Q: The target is the alkaline proteinase inhibitor from Photorhabdus laumondii subsp. laumondii.

Target sequence: SSLVLPHASELKGVWQLSDKHQQCDVLLTDHPLPEGSIWSLNGDNDCLAYMFGEVPAGWRPTPDGLTITDEQGSGLAFFAHEPDGWFARFADGRELMIKPNKTSKKNE

Starting nanobody, numbered sequentially along the chain: QLQLVESGGGLVQAGGSMRLSCAASGSIGGYIMGWHRQAPGKQRELVAAIYGEGTAYDDSVKGRFTISRDNTKNTVYLQMNSLKVEDTAVYYCARYGNRGDPETYWGQGTQVTVSS

Computed backbone of the complex, before any changes:
């Protein structure tokens, strides 16, 4: 198989989450939730509910991507790793992107 | 606009400790706060981030560095223990965007130099 399962330690950090209209940052931690199969995430609940239709509780690495989950570990969105970012695409045509927030110092 | 001012850097011997502070001119509650560092000739890298009770640390500092915050003082801290020469860098504080203010703000940086 050519699929790669990334380690949570490789993906943890601050990520910028966006759709066509909105963006916000989310913190992907490497602290396990009680179920032991997902890691906690933190962020602005208003933005997260807007993006996912509910406030997610966790995340996990998945082959060639990462998955944002509810409290029970059920997937809310799978973000596939592509050259320009990580994308979740839905049957209704909606698309979300997430990418590491590696922004440079703000220039004036 | 929001200003972030780092302090507490300086020269320290390997194995020593140092505490950095980042004072914000406005609220930090509701935002992810982070510490980054940039060593000479390298790209800026995340060291630690915090939101609520959630934290994430770069593996190279885990167990040695602790990020914390005091929302009533609009201040973020980085306690650095067991310092190594490899920790030498300019350390920057950041406030990341949320839906209300999507902009990321950075401080001017504070130099930390660890001598052997």
């Amino acid at each position: 198989s050519s699929l790669v399962l990334p380690h949570a330690s490789e993906l943890k950090g601050v990520w910028q989450l966006s759709d066509k209209h909105q963006q916000c940052d989310v913190l992907l931690t490497d602290h396990p939730l009680p179920e032991g199969s997902i890691w906690s995430l933190n962020g602005d609940n208003d933005c997260l509910a807007y993006m996912f239709g509910e406030v997610p509780a966790g995340w996990r690495p998945t082959p060639d991507g990462l998955t944002i989950t509810d409290e029970q570990g059920s997937g809310l969105a799978f973000f596939a790793h592509e050259p320009d970012g990580w994308f979740a695409r839905f049957a209704d045509g909606r698309e979300l992107m997430i990418k590491p927030n590696k922004t440079s110092k703000k220039n004036e | 606009q929001l200003q972030l001012v780092e302090s507490g850097g300086g020269l320290v011997q390997a194995g020593g400790s140092m505490r950095l502070s980042c004072a914000a001119s406005g609220s930090i509650g509701g935002y992810i706060m982070g510490w980054h560092r940039q060593a000479p000739g390298k790209q800026r890298e995340l060291v630690a981030a915090i939101y609520g009770e959630g934290t994430a640390y770069d593996d190279s500092v885990k167990g040695r560095f602790t990020i914390s915050r005091d929302n009533t003082k609009n201040t973020v801290y980085l306690q650095m223990n067991s310092l190594k020469v490899e920790d030498t860098a300019v350390y920057y504080c950041a406030r990341y965007g949320n839906r209300g203010d999507p902009e990321t703000y950075w401080g001017q940086g504070t130099q930390v130099t660890v001598s052997s």

A: All structures and outcomes here are computed predictions about the interface, not measurements.

Q: Before I order Tyr51His with Arg99Asn, does the pair hurt binding?

A: No, it is predicted to be essentially neutral. In CDR2, His51 still rests against target Asn42 and Gly43, trading the tyrosine's hydrogen bond to Gly43 for one from its own backbone to Asn42. In CDR3, Asn99 retains target Gln22 and Cys47, loses Tyr50 and adds a backbone hydrogen bond to Asp44. Gains and losses may cancel, and neither substitution is kept.

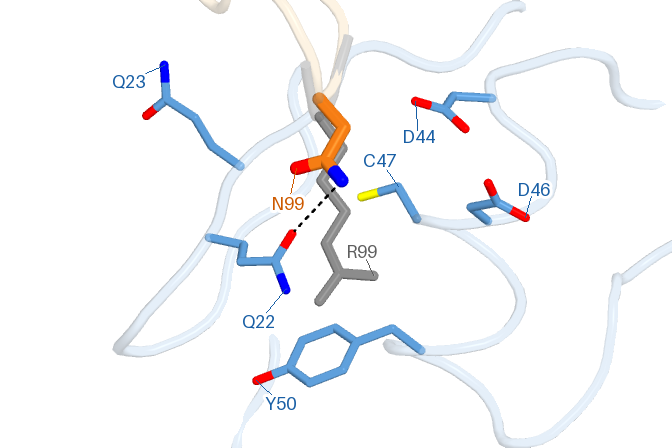
Arg99Asn, with the old side chain gray, the new one orange and target residues, including Gln22, Asp44 and Cys47, blue. Each close-up shows one of several predicted models, with close polar atoms joined by dashes; the text goes by what most predictions agree on, which may be fewer bonds.

Q: Does the nanobody bind better with Tyr51Thr and Pro102Ser?

A: No, it is predicted to bind far worse. In the parent sequence, Tyr51 lies against target Asn42 and Gly43, and CDR3's Pro102 against target Gln23. The mutant cannot be placed reliably, so its contacts cannot explain the loss.

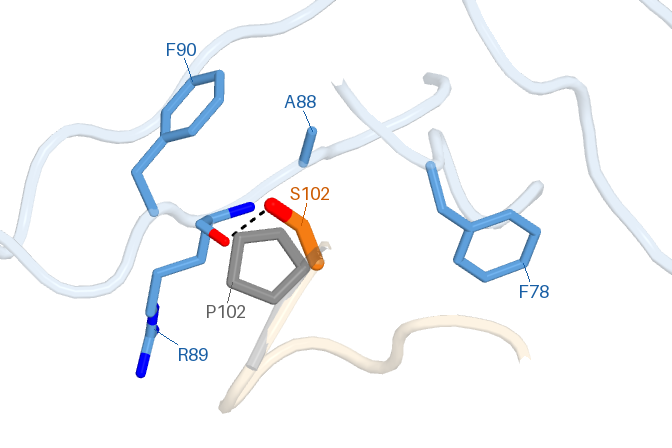
Pro102Ser, with the old binder overlaid on the new pose near target Phe78, Arg89 and Phe90.

Q: Is Tyr51Asp favourable or unfavourable for binding?

A: Favourable, by prediction. Asp51 preserves the packing against target Asn42 and the hydrogen bond to the Gly43 backbone, while its own backbone gains a bond to Asn42. Nearby, binder Thr55 forms a backbone-to-backbone bond with target Asp30. The aromatic ring seems dispensable, and aspartate may let CDR2 settle more closely. This mutant becomes the parent sequence.

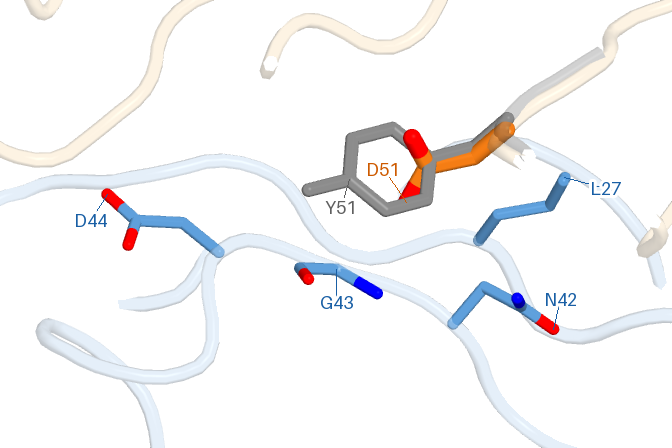
Tyr51Asp beside target Leu27, Asn42, Gly43 and Asp44.

Q: Is the Ala49Trp and Thr55Gln mutant worth synthesizing for tighter binding?

A: No, its predicted binding is far worse. Both sites are in CDR2, where Ala49 only grazes target Val14 and Leu27, and Thr55 hydrogen-bonds to target Asp30 and His31. No dependable pose emerges for the mutant. Tryptophan may be too bulky for the space, but either substitution could be responsible.

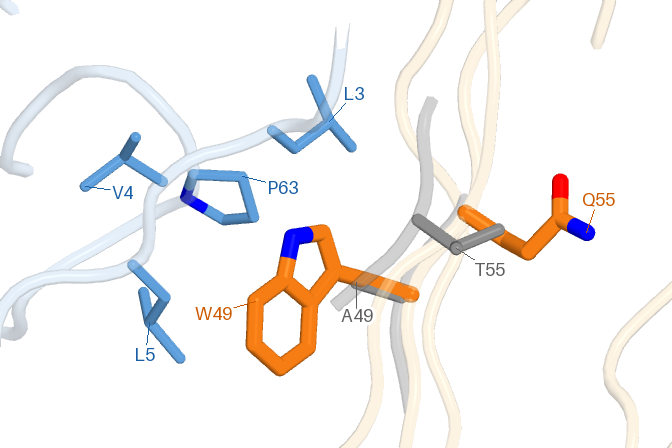
Ala49Trp and Thr55Gln, with the old binder overlaid on the new pose near target Leu3, Val4, Leu5 and Pro63.

Q: Relative to the parent sequence, is Asn98Tyr with Arg99Trp tighter or looser?

A: Much looser, as modelled. Tyr98 meets target Asp44 as asparagine does, and Trp99 reproduces arginine's contacts with target Gln22, Asp44, Asp46, Cys47 and Tyr50. These unchanged local contacts do not explain why two aromatics in CDR3 fare so poorly.

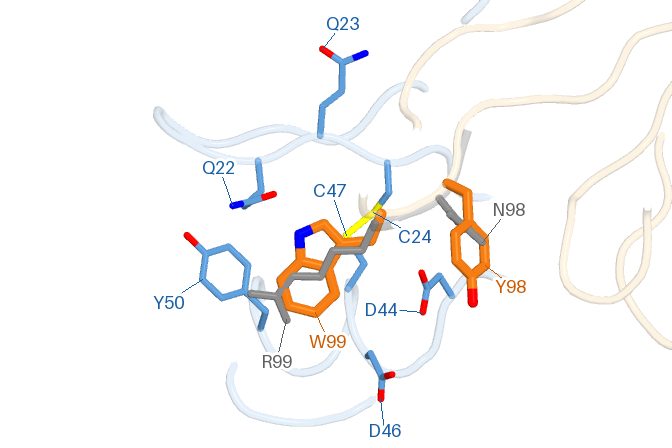
Asn98Tyr and Arg99Trp among target Gln22, Asp44, Asp46, Cys47 and Tyr50.

Q: Does Arg99Pro improve binding, or is it a liability?

A: It is a large predicted liability, leaving no trustworthy pose. Besides its side-chain contacts, Arg99 hydrogen-bonds through its backbone to target Asp44. Proline lacks an amide hydrogen and restricts backbone angles, so it may disrupt that bond or the shape of the loop.

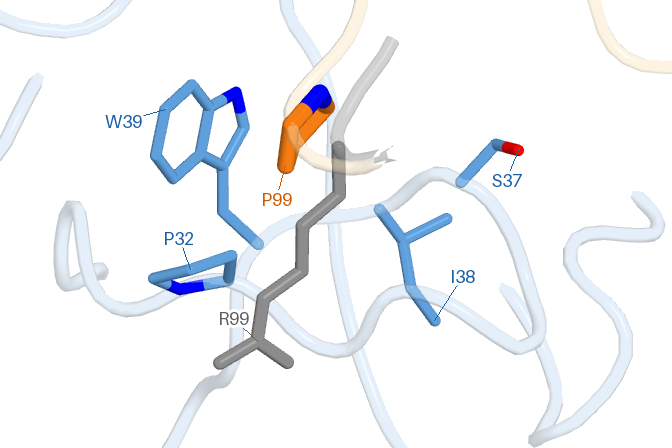
Arg99Pro, with the old binder overlaid on the new pose near target Pro32, Ile38 and Trp39.

Q: Before Tyr96His with Gly100His goes on my order sheet, does it hurt binding?

A: No, predicted binding is about the same. In CDR3, Tyr96 packs against target Val14, Asp25 and Asn101. His96 still covers the first two and hydrogen-bonds to Asp25 and Asn101, so another polar ring appears to serve. Binder position 100 only brushes target Asp44 either way. The parent sequence stays.

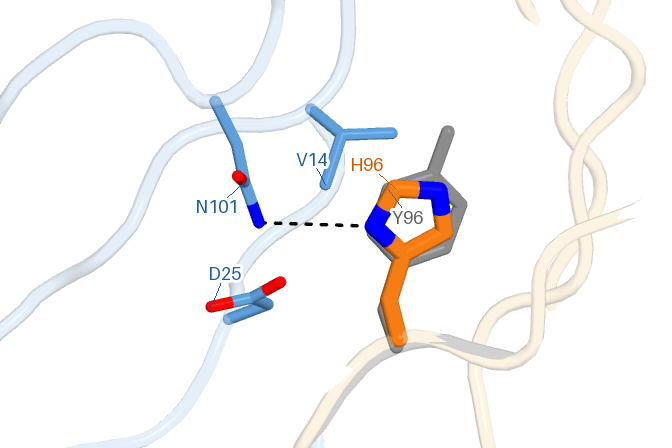
Tyr96His beside target Val14, Asp25 and Asn101.

Q: Is binding better with Tyr96Met?

A: No, the prediction is far worse, and the mutant's position on the target is uncertain. Since histidine is tolerated, the patch around target Val14 and Asp25 may need a flat ring with a polar group, which flexible methionine cannot supply.

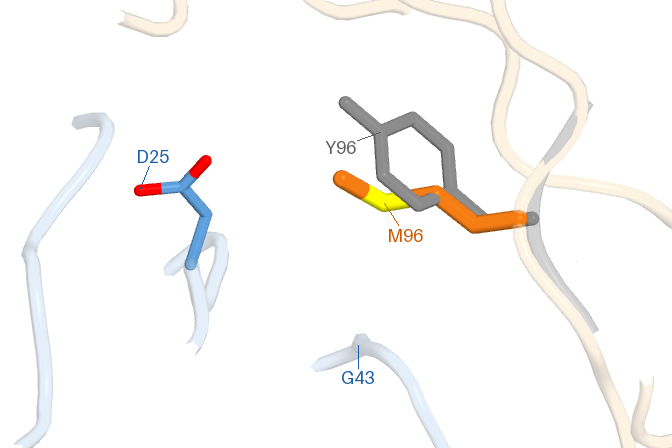
Tyr96Met, with the old binder overlaid on the new pose near target Asp25 and Gly43.

Q: Would you call Asn98Phe favourable or unfavourable?

A: Unfavourable, in the prediction. Phe98 still touches target Asp44, but binder Arg99 loses its hydrogen bond to target Gln22, and CDR1's Ile32 comes away from target Val14. A bulky ring beside an acidic residue may shift the loop, which would also fit the mutant containing Asn98Tyr.

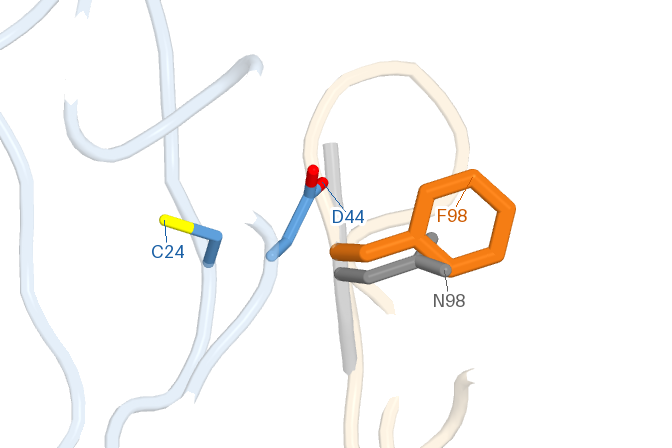
Asn98Phe beside target Cys24 and Asp44.

Q: If I want tighter binding, is Asp51Asn with Gly100Tyr worth making?

A: No, it is expected to bind far worse. Asn51 hydrogen-bonds to target Asn42 but loses aspartate's bond to the Gly43 backbone. Tyr100 merely skims target Asp46, where glycine skims Asp44. Backbone bonds from binder Thr55 to target Asp30 and from binder Gly97 to the target Asp25 side chain also disappear. Both loops seem disturbed, and neither substitution can be singled out.

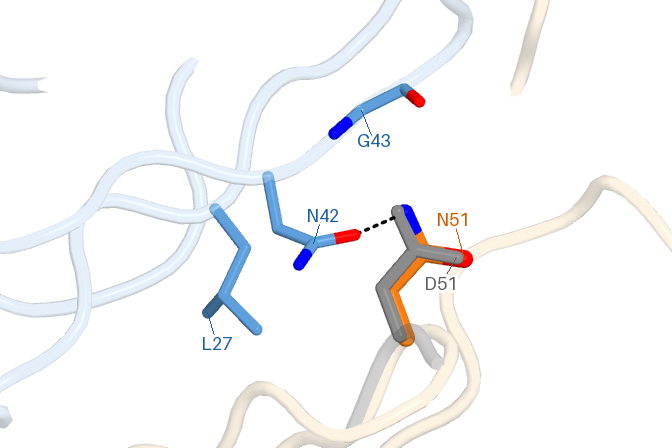
Asp51Asn beside target Leu27, Asn42 and Gly43.

Q: Is the Gly30Asn and Ala56Val mutant tighter or looser than the parent sequence?

A: Slightly tighter, as computed. In CDR2, Ala56 hardly reaches the target, whereas Val56 packs against target Lys12 and Leu27. Its branched hydrocarbon plausibly suits leucine and the nonpolar stem of lysine, although binder Thr55 gives up hydrogen bonds to target Asp30 and His31. Position 30 in CDR1 has no lasting contact before or after. The contacts point to valine without isolating it, and both substitutions carry forward.

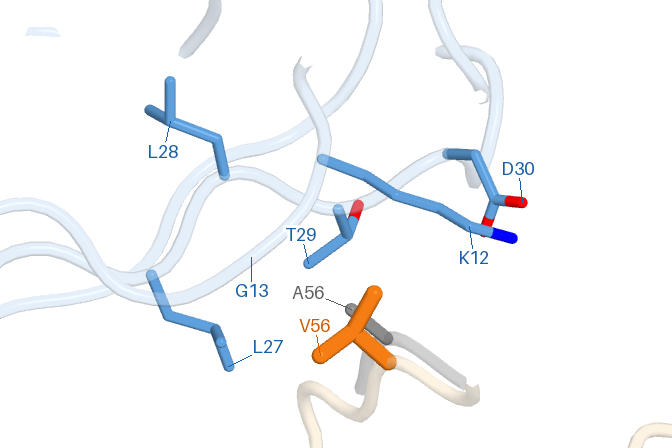
Ala56Val among target Lys12, Leu27, Thr29 and Asp30.

Q: Do Gly54Val and Arg99Ser together improve binding, or are they a liability?

A: They slightly improve predicted binding. In CDR2, Val54 turns glycine's glancing contact with target Asn42 into packing, and binder Val56 now reaches target Thr29. Ser99 sheds arginine's broad contacts, including a salt bridge to target Asp46, but keeps the backbone bond to target Asp44 and adds a side-chain bond to it. Binder Thr104 also gains a hydrogen bond to target Asp25. Both substitutions enter the parent sequence.

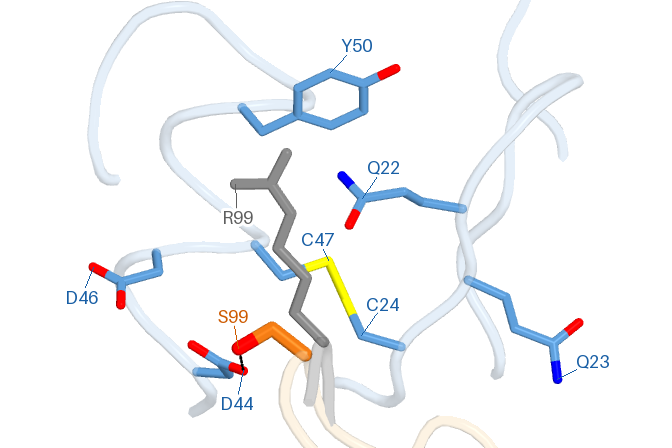
Arg99Ser among target Gln22, Asp44, Asp46, Cys47 and Tyr50.

Q: Before I order Ile32Gly with Asp51Gln, does binding suffer?

A: Yes, predicted binding suffers greatly. Ile32 lies across target Asp25, Val26 and Leu27, and glycine leaves no steady contact there. The longer Gln51 reaches target Leu27 but loses the hydrogen bond to the Gly43 backbone. Lost hydrophobic packing and altered CDR2 bonding could both contribute.

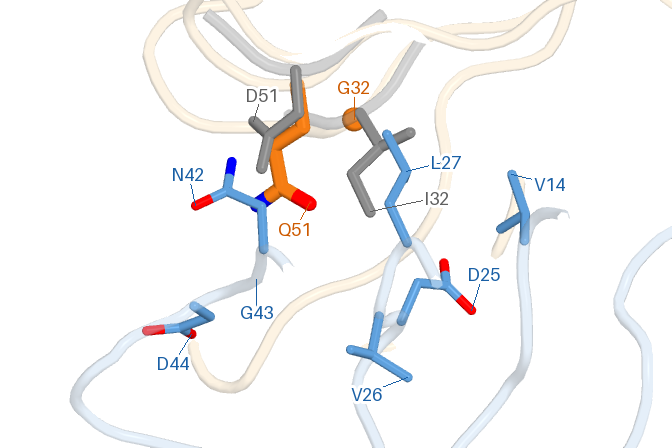
Ile32Gly and Asp51Gln near target Asp25, Val26, Leu27, Asn42 and Gly43.

Q: Does the nanobody bind better with Tyr96Leu and Gly97Asn?

A: No, it is modelled as far worse. Leu96 keeps target Val14 and Asp25 but loses Asn101. Asn97 preserves glycine's backbone bonds to target Asp25, adds another bond and touches Cys24. Elsewhere, binder Ile32 loses target Leu27, and binder Pro102 loses its hydrogen bond to target Gln23. The missing ring or crowding at position 97 may outweigh the new contacts.

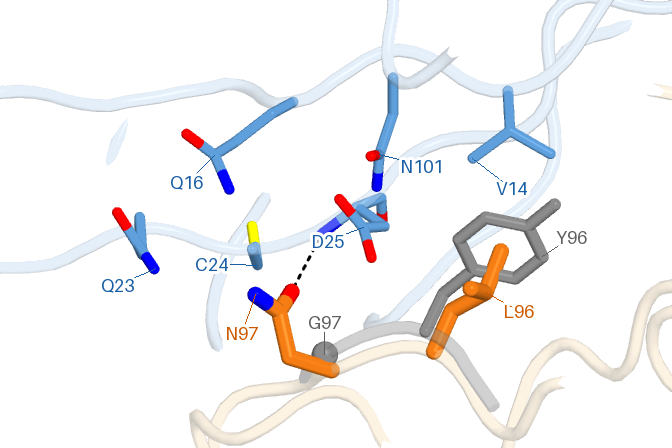
Tyr96Leu and Gly97Asn near target Val14, Cys24, Asp25 and Asn101.

Q: Is Ser99Arg favourable or unfavourable?

A: Neither; the prediction looks neutral. Arginine regains target Gln22, Cys47, Tyr50 and the Asp46 salt bridge, but serine's side-chain bond to target Asp44 goes, as does binder Thr104's to target Asp25. The backbone bond to Asp44 persists. This suggests that arginine's reach brings little net benefit, and that Gly54Val may account for the earlier slight gain. Ser99 stays.

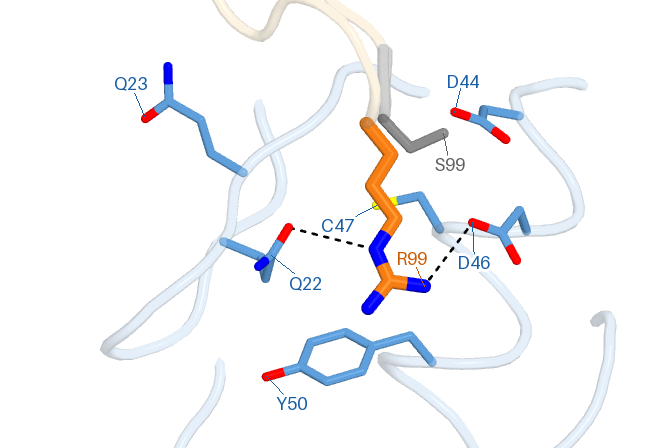
Ser99Arg among target Gln22, Asp44, Asp46, Cys47 and Tyr50.

Q: Which design is best overall?

A: The one carrying Gly30Asn, Tyr51Asp, Gly54Val, Ala56Val and Arg99Ser. It is predicted to bind far better than the starting nanobody, with a confidently modelled interface.

Final sequence: QLQLVESGGGLVQAGGSMRLSCAASGSIGNYIMGWHRQAPGKQRELVAAIDGEVTVYDDSVKGRFTISRDNTKNTVYLQMNSLKVEDTAVYYCARYGNSGDPETYWGQGTQVTVSS

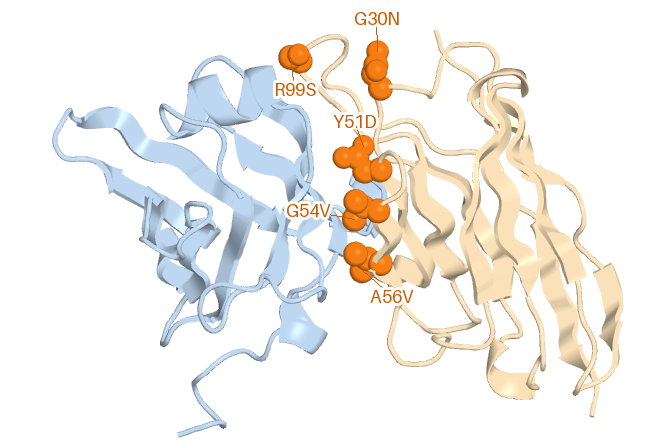
The final complex, with the target pale blue, the binder pale orange and side chains that differ from the start as orange spheres.

Q: What does this target want from a binder?

A: In CDR2, the predictions favour Asp51 bonding to target Asn42 and Gly43. More tentatively, they favour compact hydrophobic side chains nearby: Val54 against target Asn42, and Val56 against target Lys12, Leu27 and Thr29. Framework Asp59 and Lys62 form salt bridges with target Lys12 and Asp30 respectively, though no mutant tests them.

Around the target strand carrying Asp25, they favour keeping the binder's hydrophobic Ile32, a polar ring at 96 and the backbone bonds of Gly97, though the evidence for 32 and 97 comes only from paired substitutions. Binder position 99 accepts serine or arginine, both bonding through the backbone to target Asp44.

They disfavour proline at 99, methionine at 96 and aromatics at 98. Tryptophan at 49 or 99, leucine at 96, and threonine, asparagine or glutamine at 51 also warrant caution, though each appears only alongside another substitution.